The starting design is a 125-residue nanobody with no clear place to sit on its target, the outer membrane protein assembly factor BamE from Flavobacteriaceae. The model cannot settle on a pose for the pair. Every structure and binding outcome here is a prediction, with no measured affinity behind it.

Target sequence: MKNFAFVLLLTLLFSCDFAPGSYPYATKYEISLSETELAERIADFKTNNPEYLPPQALGFEDGRRTEADHWYHLYFKNPKENQVMKTWIRKKSETKTTFAFIGTKDYSNTTTKWKLINKDYEHSENEEVLKEFEEIILSRLDIQQHMKGR

Starting nanobody: QVQLQESGGGLVQAGGSLRLSCAASGRTSWILAMGWFRQAPGKEREFVAAITRSRGITKYVDSVKGRFTISRDNSKNTVYLEMNSLKPEDTAVYYCGALPLGQFGYDLPEKYQYWGQGTQVTVSS

Computed backbone of the complex, before any changes:
């Protein structure tokens, strides 16, 4: 009976780690802008910077997964590498939005898995990936005066 | 689940003016931008003008700059197209479109998820 309870507990823990709407490892940034205004700045950025768009053939689509989903999922290509950065935004209040960096995927190989920020990177590499995201994405969205630290 | 309803089309002489309206209903919080497109017989739907919901950023096709003005009233979830100095080549069915949150490309009709039924604008010489 202990072995069955232990196996059941392990499967429940793994299931909880992958539940929709849970991102325990994401690096989150609080932005003092409404959700719509932040989304407009991102849309303007993407319109003017096509090198930051993932190849269409890969099928990464921005938006909500369902109408009940609180997350607006947003994908950016790292213009320096064959890498997609996975993010979302979520309304916190009428004047504040959370912008989260979830992970990266090297799309040079179809078997490559998502690497989660703060989980799947070695410590020093994780800090470099975070700095790169801040430099190539956040700094270019014209939101510096609206940012608080992570 | 956004519905769009255009109005204000009609027949006008060259040099005249019309004002189009497009009222949005349903899940309007899902809208990032609204735009006007037009389609003449035998031609593809072309971009005319767009305005973003929050910042009010506008974009126009070059052929209408200085003659057309897009504006919005967020309290009514409505956008307007003021068309002045109308020319016969402005004759088309005008469609209102809504660009959802998370999309981009205000001038790209393929990015717009919701469309109205269209309103005819005819400019006589």
């Amino acid at each position: 009976m202990k072995n069955f309870a232990f196996v059941l507990l392990l499967t429940l823990l793994f299931s909880c780690d992958f539940a929709p709407g849970s991102y325990p490892y994401a690096t989150k940034y609080e932005i003092s802008l409404s959700e719509t205004e932040l989304a407009e700045r991102i849309a303007d950025f993407k319109t003017n910077n096509p090198e930051y768009l993932p190849p269409q053939a890969l099928g990464f689509e921005d938006g909500r997964r369902t109408e009940a989903d609180h997350w607006y999922h947003l994908y950016f290509k790292n213009p320096k590498e064959n890498q997609v950065m996975k993010t979302w935004i979520r309304k916190k209040s009428e004047t504040k939005t959370t912008f989260a960096f979830i992970g990266t995927k090297d799309y040079s190989n179809t078997t490559t898995k998502w690497k989660l920020i703060n989980k799947d990177y070695e410590h020093s590499e994780n800090e470099e990936v975070l700095k790169e995201f801040e430099e190539i994405i956040l700094s270019r969205l014209d939101i510096q005066q609206h940012m608080k630290g992570r | 689940q956004v519905q769009l309803q255009e109005s204000g089309g009609g027949l006008v002489q060259a040099g005249g003016s019309l004002r189009l309206s497009c009222a949005a209903s349903g899940r309007t919080s899902w809208i990032l931008a609204m735009g006007w497109f037009r389609q003449a017989p035998g031609k593809e739907r072309e971009f005319v003008a767009a305005i973003t919901r929050s910042r009010g950023i506008t974009k126009y096709v070059d052929s209408v700059k200085g003659r057309f003005t897009i504006s919005r009233d967020n309290s009514k979830n409505t956008v307007y197209l003021e068309m002045n100095s109308l020319k016969p080549e402005d004759t088309a069915v005008y469609y209102c479109g809504a660009l959802p949150l998370g999309q981009f490309g205000y001038d790209l009709p393929e990015k717009y998820q919701y469309w109205g039924q269209g309103t005819q604008v005819t400019v006589s010489s």

Residues are numbered sequentially along each chain, without an antibody numbering scheme. Each mutant carries one change to the nanobody and is compared with the working design, the best one so far.

The first mutant, p.Arg27Tyr in CDR1, is inferior by the score. It trades a flexible positive side chain for a neutral aromatic one, but neither version has a reliable pose to explain the result.

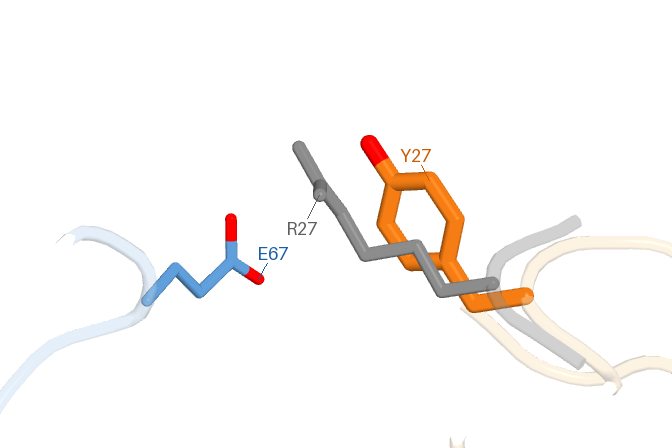
The p.Arg27Tyr change with target Glu67, showing the old side chain in gray, the new one in orange and the target in blue. The close-ups each come from a single predicted structure, whose polar contacts are dashed; the text follows the consensus of the predictions, so the two can differ.

In CDR3, p.Leu101Val is expected to be a weaker binder. Valine keeps the hydrophobic character with less reach, and the placement remains uncertain.

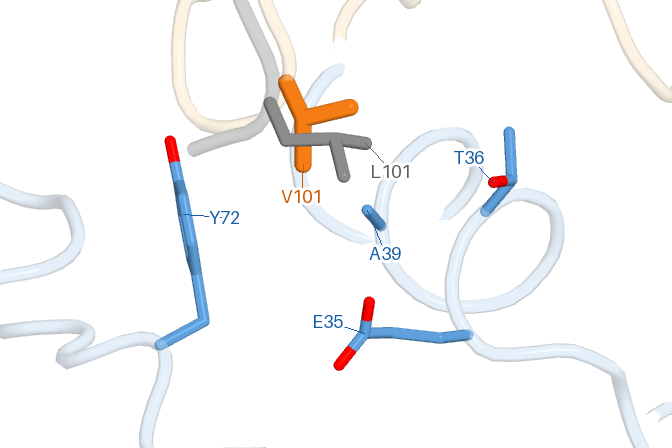
The p.Leu101Val change with target Glu35, Thr36, Ala39 and Tyr72.

At the same position, p.Leu101Asp is inferior by the score. A short acidic group replaces a greasy one, and no dependable pose emerges.

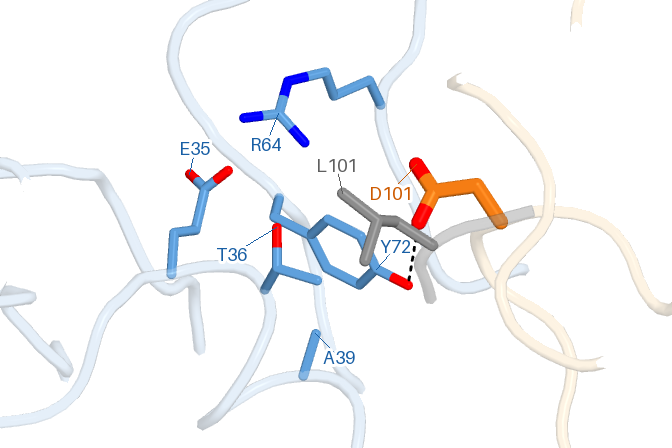
The p.Leu101Asp change with target Glu35, Thr36, Ala39, Arg64 and Tyr72.

Further along CDR3, p.Phe104Val gives a weaker predicted binder. Losing the broad ring may matter, though there are no trustworthy contacts to check.

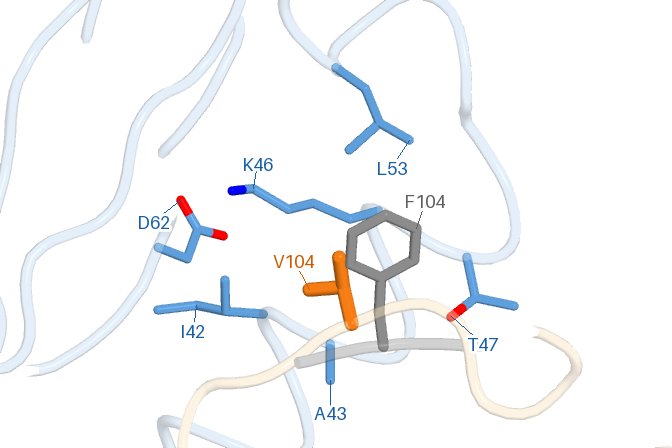
The p.Phe104Val change with target Ala43, Lys46, Thr47 and Leu53.

Next door, p.Gln103Trp is inferior by the score. Swapping a flexible amide for a bulky ring leaves the nanobody's position unresolved.

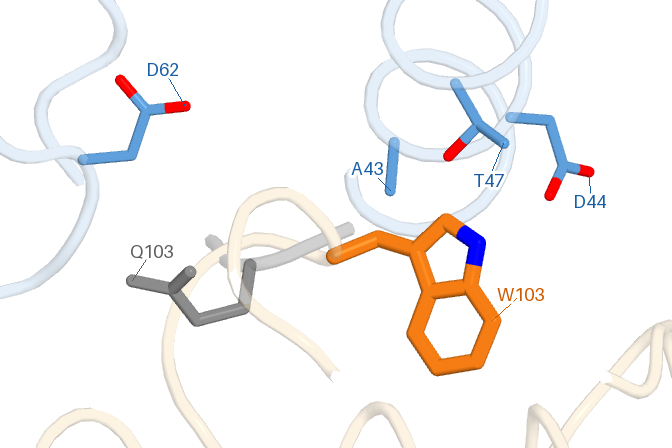
The p.Gln103Trp change with target Ala43, Asp44, Thr47 and Asp62.

With p.Phe104Glu, binding is expected to be weaker. There is still no firm pose, but phenylalanine now outranks both a small hydrophobic residue and a charged one.

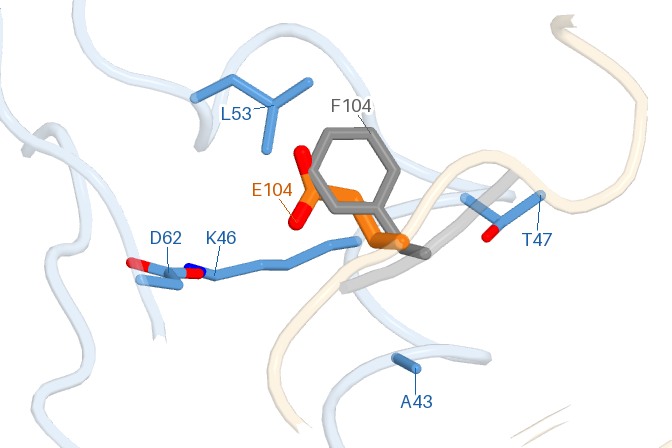
The p.Phe104Glu change with target Ala43, Lys46, Thr47, Leu53 and Asp62.

In CDR1, p.Ser29Ala scores about the same as the working design. The hydroxyl seems to matter little while the placement is unsettled, and serine stays.

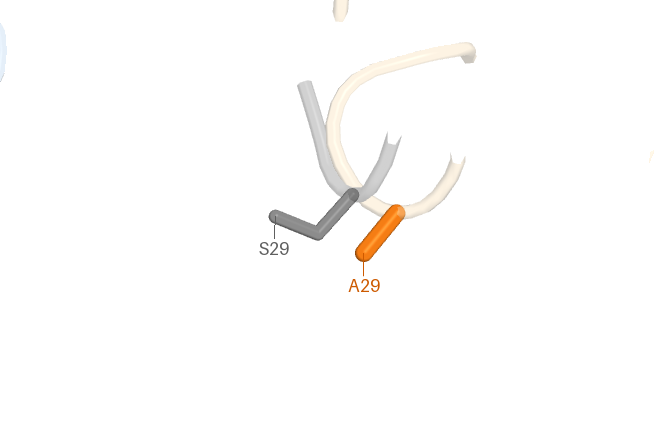
The p.Ser29Ala change, with no target residue close enough to draw.

Also in CDR1, p.Leu32Val is expected to bind more weakly. The side chain is shorter and branches nearer the backbone, but without a pose the cause is unclear.

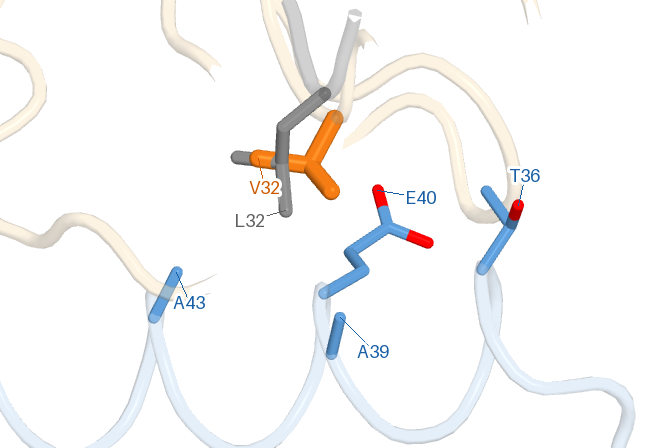
The p.Leu32Val change with target Thr36, Ala39, Glu40 and Ala43.

Back in CDR3, p.Leu101Asn is inferior by the score and has no settled pose. Asparagine is neutral, so the earlier aspartate's charge is unlikely to be the whole problem here. The starting sequence remains the working design.

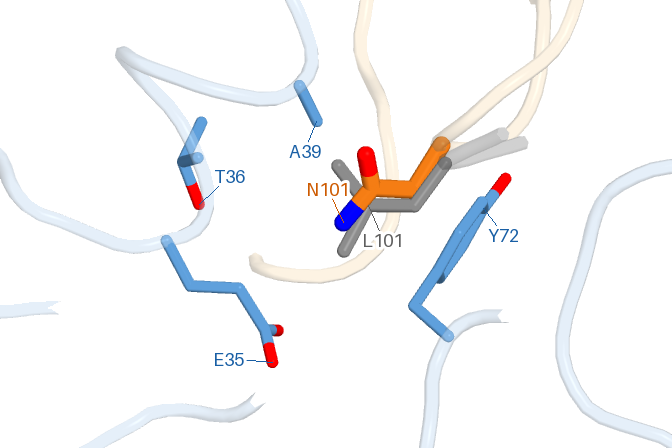
The p.Leu101Asn change with target Glu35, Thr36, Ala39 and Tyr72.

In CDR2, p.Thr52Ser is expected to be a stronger binder. The nanobody now takes a definite pose, with Ser52 resting against Glu40 on a target helix and hydrogen bonding to it. Serine keeps threonine's hydroxyl but lacks its methyl group, which may let it approach the carboxylate more easily. This mutant becomes the working design.

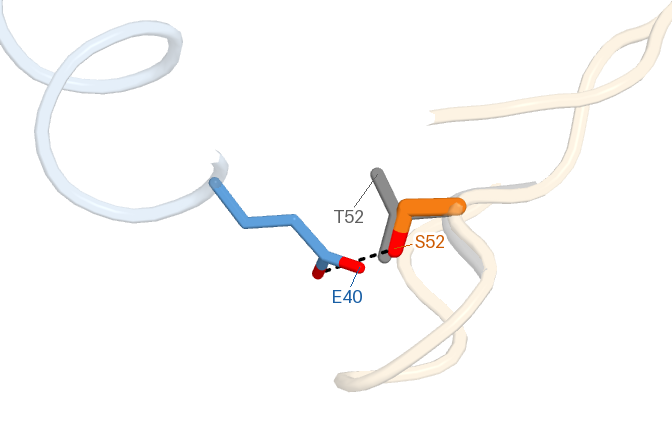
The p.Thr52Ser change with target Glu40.

At that position, p.Ser52Asp is far inferior by the score. The pose dissolves, taking the hydrogen bond to target Glu40 with it. Aspartate puts a negative charge where a hydrogen bond donor was, so repulsion between the two acids is a likely cause.

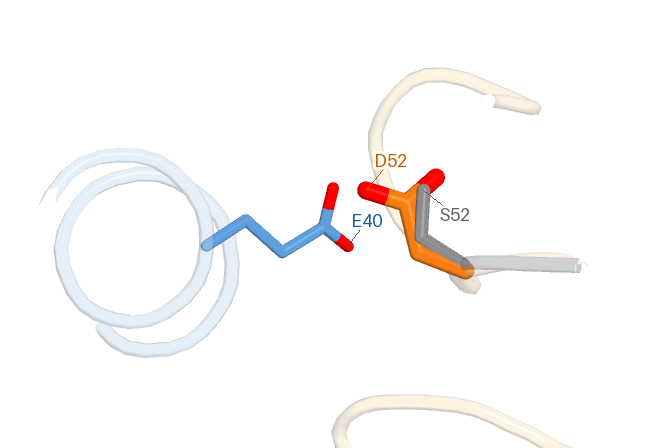
The p.Ser52Asp change laid onto the earlier design's pose, with target Glu40.

The CDR1 change p.Trp30Ser is expected to make a much stronger binder. Tryptophan lay against Arg64 and Glu67 in a target loop, whereas serine only grazes the target's Arg64 and Tyr72. Less contact would not itself explain the gain. Perhaps the large ring was awkward beside this charged loop, and removing it lets the rest of the nanobody settle. Ser30 joins Ser52 in the working design.

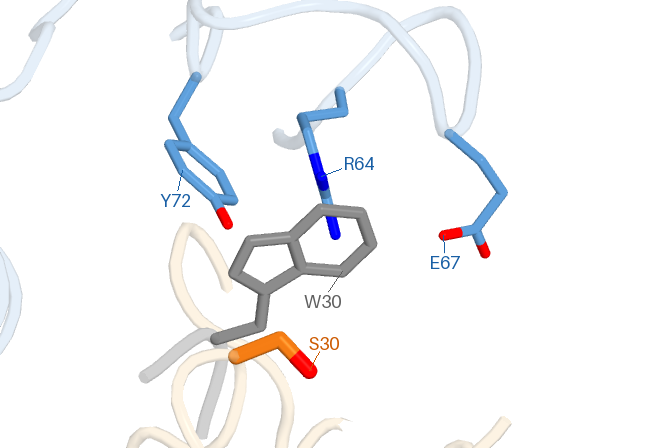
The p.Trp30Ser change with target Arg64, Glu67 and Tyr72.

In CDR3, p.Gln103Pro is far inferior by the score. Gln103 hydrogen bonds to the backbone of Asp62 in a target loop, and with proline the pose is no longer reliable. Proline cannot donate that bond and also restricts the CDR's shape. Together with the tryptophan result, this suggests that the position suits a flexible polar side chain.

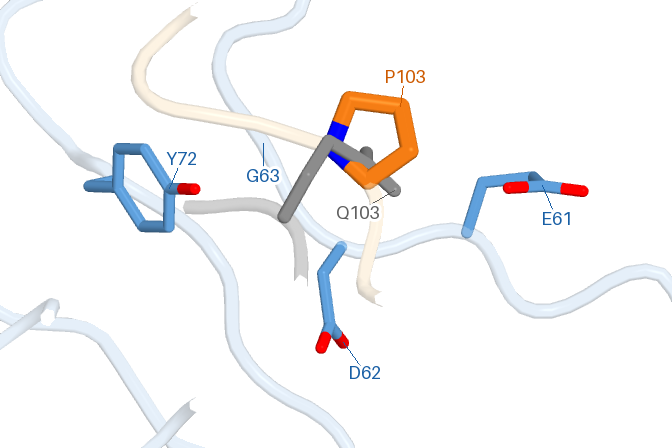
The p.Gln103Pro change with target Glu61, Asp62, Gly63 and Tyr72.

For p.Leu101Ser, the prediction is much weaker binding. In the working design, Leu101 nestles between Glu35 and Thr36 of the target helix and Tyr72 on a strand. Serine is probably too small and polar to fill that space, and the nanobody loses its defined placement.

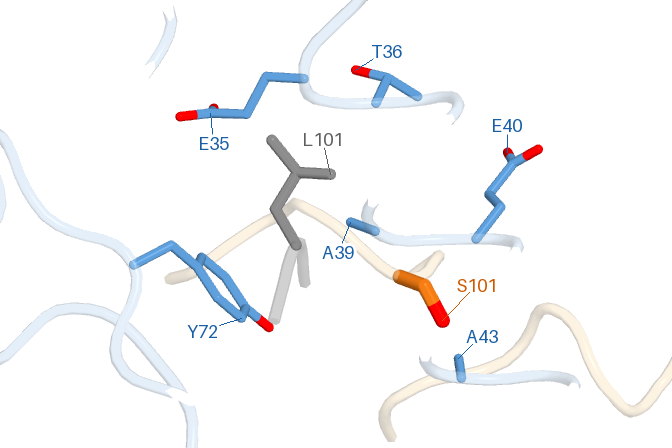
The p.Leu101Ser change with target Glu35, Thr36, Ala39 and Tyr72.

In CDR2, p.Ser54Ala is superior by the score. Like serine, alanine sits against target Thr36 and Glu37 and hydrogen bonds to Glu40 through its backbone, so the hydroxyl appears dispensable. The gains come elsewhere: the nanobody's Arg55 forms a salt bridge with target Glu40, and its Phe104 meets target Thr47. A small adjustment in how it sits on the helix could account for both. Ala54 is carried forward.

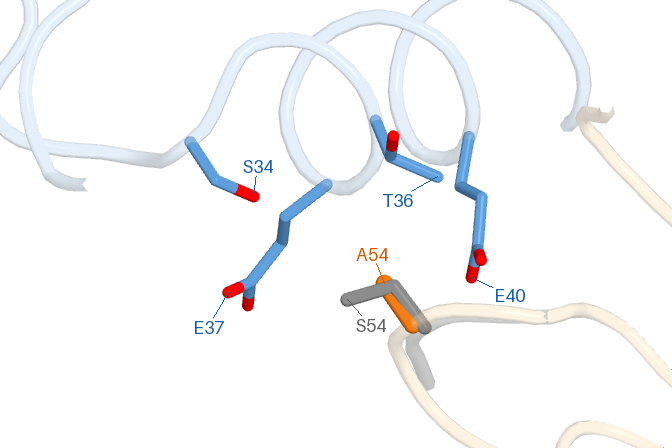
The p.Ser54Ala change with target Ser34, Thr36, Glu37 and Glu40.

The CDR3 change p.Tyr106Leu leaves the score essentially level. Tyrosine only brushes target Glu40 and Asp44, and leucine makes no consistent contact, suggesting a peripheral position. The salt bridge from the nanobody's Arg55 to Glu40 also disappears, so that bridge alone probably does not decide the score. The working design keeps Tyr106.

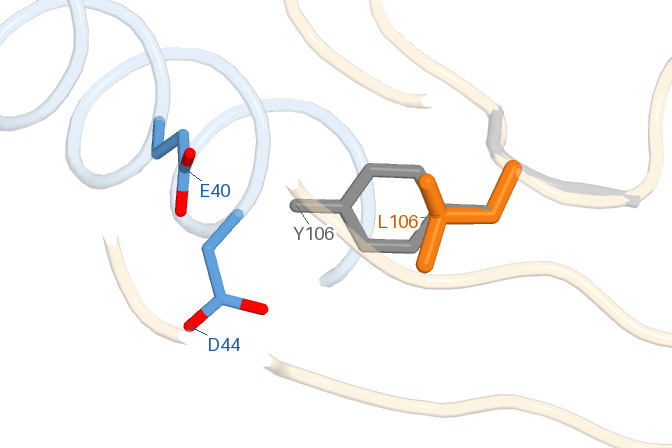
The p.Tyr106Leu change with target Glu40 and Asp44.

With p.Leu101Gln, the nanobody is expected to be a far weaker binder. Leucine's packing against target Glu35, Thr36 and Tyr72 gives way to an uncertain pose. Glutamine has the length but a polar tip, while the earlier valine was hydrophobic but short. All five replacements fit the idea that this site needs both reach and a nonpolar surface.

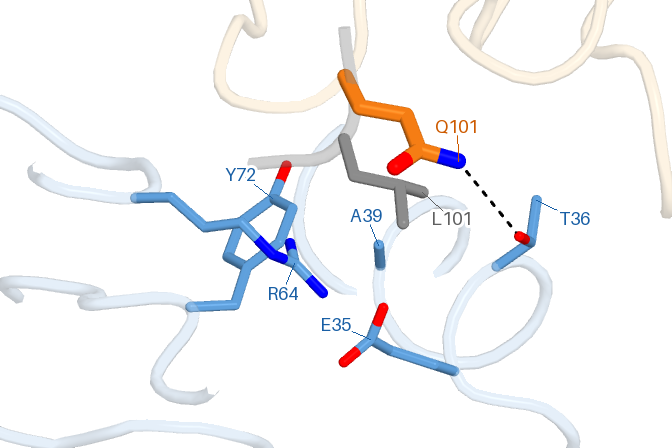
The p.Leu101Gln change with target Glu35, Thr36, Ala39, Arg64 and Tyr72.

One residue along, p.Gly102His is far inferior by the score. Glycine lies in light contact with target Ala39, Asp62 and Leu74. Histidine presses against target Gly63 and Tyr72 and adds a backbone hydrogen bond with Tyr72. Elsewhere, the nanobody loses Arg27's hydrogen bond to the Glu67 backbone, Arg55's salt bridge with Glu40, and Leu101's packing on Glu35. The added bulk probably shifts the nanobody, costing more than it gains locally.

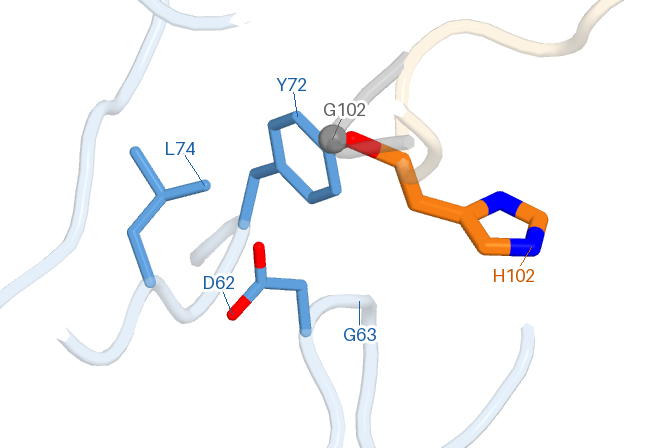
The p.Gly102His change with target Asp62, Gly63, Tyr72 and Leu74.

The best design overall combines p.Thr52Ser, p.Trp30Ser and p.Ser54Ala, each of which makes a side chain smaller. It is far superior to the start by the score, although its predicted interface is only moderately confident.

Final nanobody: QVQLQESGGGLVQAGGSLRLSCAASGRTSSILAMGWFRQAPGKEREFVAAISRARGITKYVDSVKGRFTISRDNSKNTVYLEMNSLKPEDTAVYYCGALPLGQFGYDLPEKYQYWGQGTQVTVSS

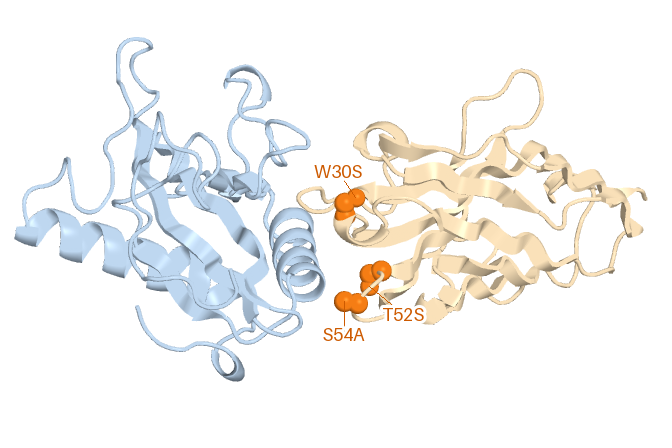
The final complex, with the target in pale blue, the nanobody in pale orange and the side chains that differ from the start as orange spheres.

On BamE, the predictions favor a binder that lies along the helical stretch from Glu35 to Thr47 and surrounds Glu40 with hydrogen bond donors. CDR2 supplies them through the Ser52 hydroxyl and the backbones of Arg53, Ala54 and Arg55. Small neutral residues suit positions 52 and 54. Arg55 adds salt bridges to target Glu40 and Asp44, though it also sits near the like-charged Arg41 and is never itself varied.

Around that polar center, the predictions favor full-sized hydrophobic side chains. The nanobody's Leu32 covers target Ala39 and Glu40, Leu101 spans Glu35, Thr36 and Tyr72, and Phe104 lies across Ala43, Lys46, Thr47 and Leu53. Long polar side chains reach the backbone of the target's loop, Gln103 at Asp62 and Arg27 at Glu67, the latter despite the nearby positive charge of target Arg64.

The predictions argue against an acid at nanobody position 52, tryptophan at 30, histidine in place of Gly102, and proline or tryptophan at 103. They also disfavor shortening Leu32, or putting smaller or polar residues at 101 and 104. The modelled fit is best when those hydrophobic anchors stay intact and small residues at 30, 52, 54 and 102 leave them room to settle.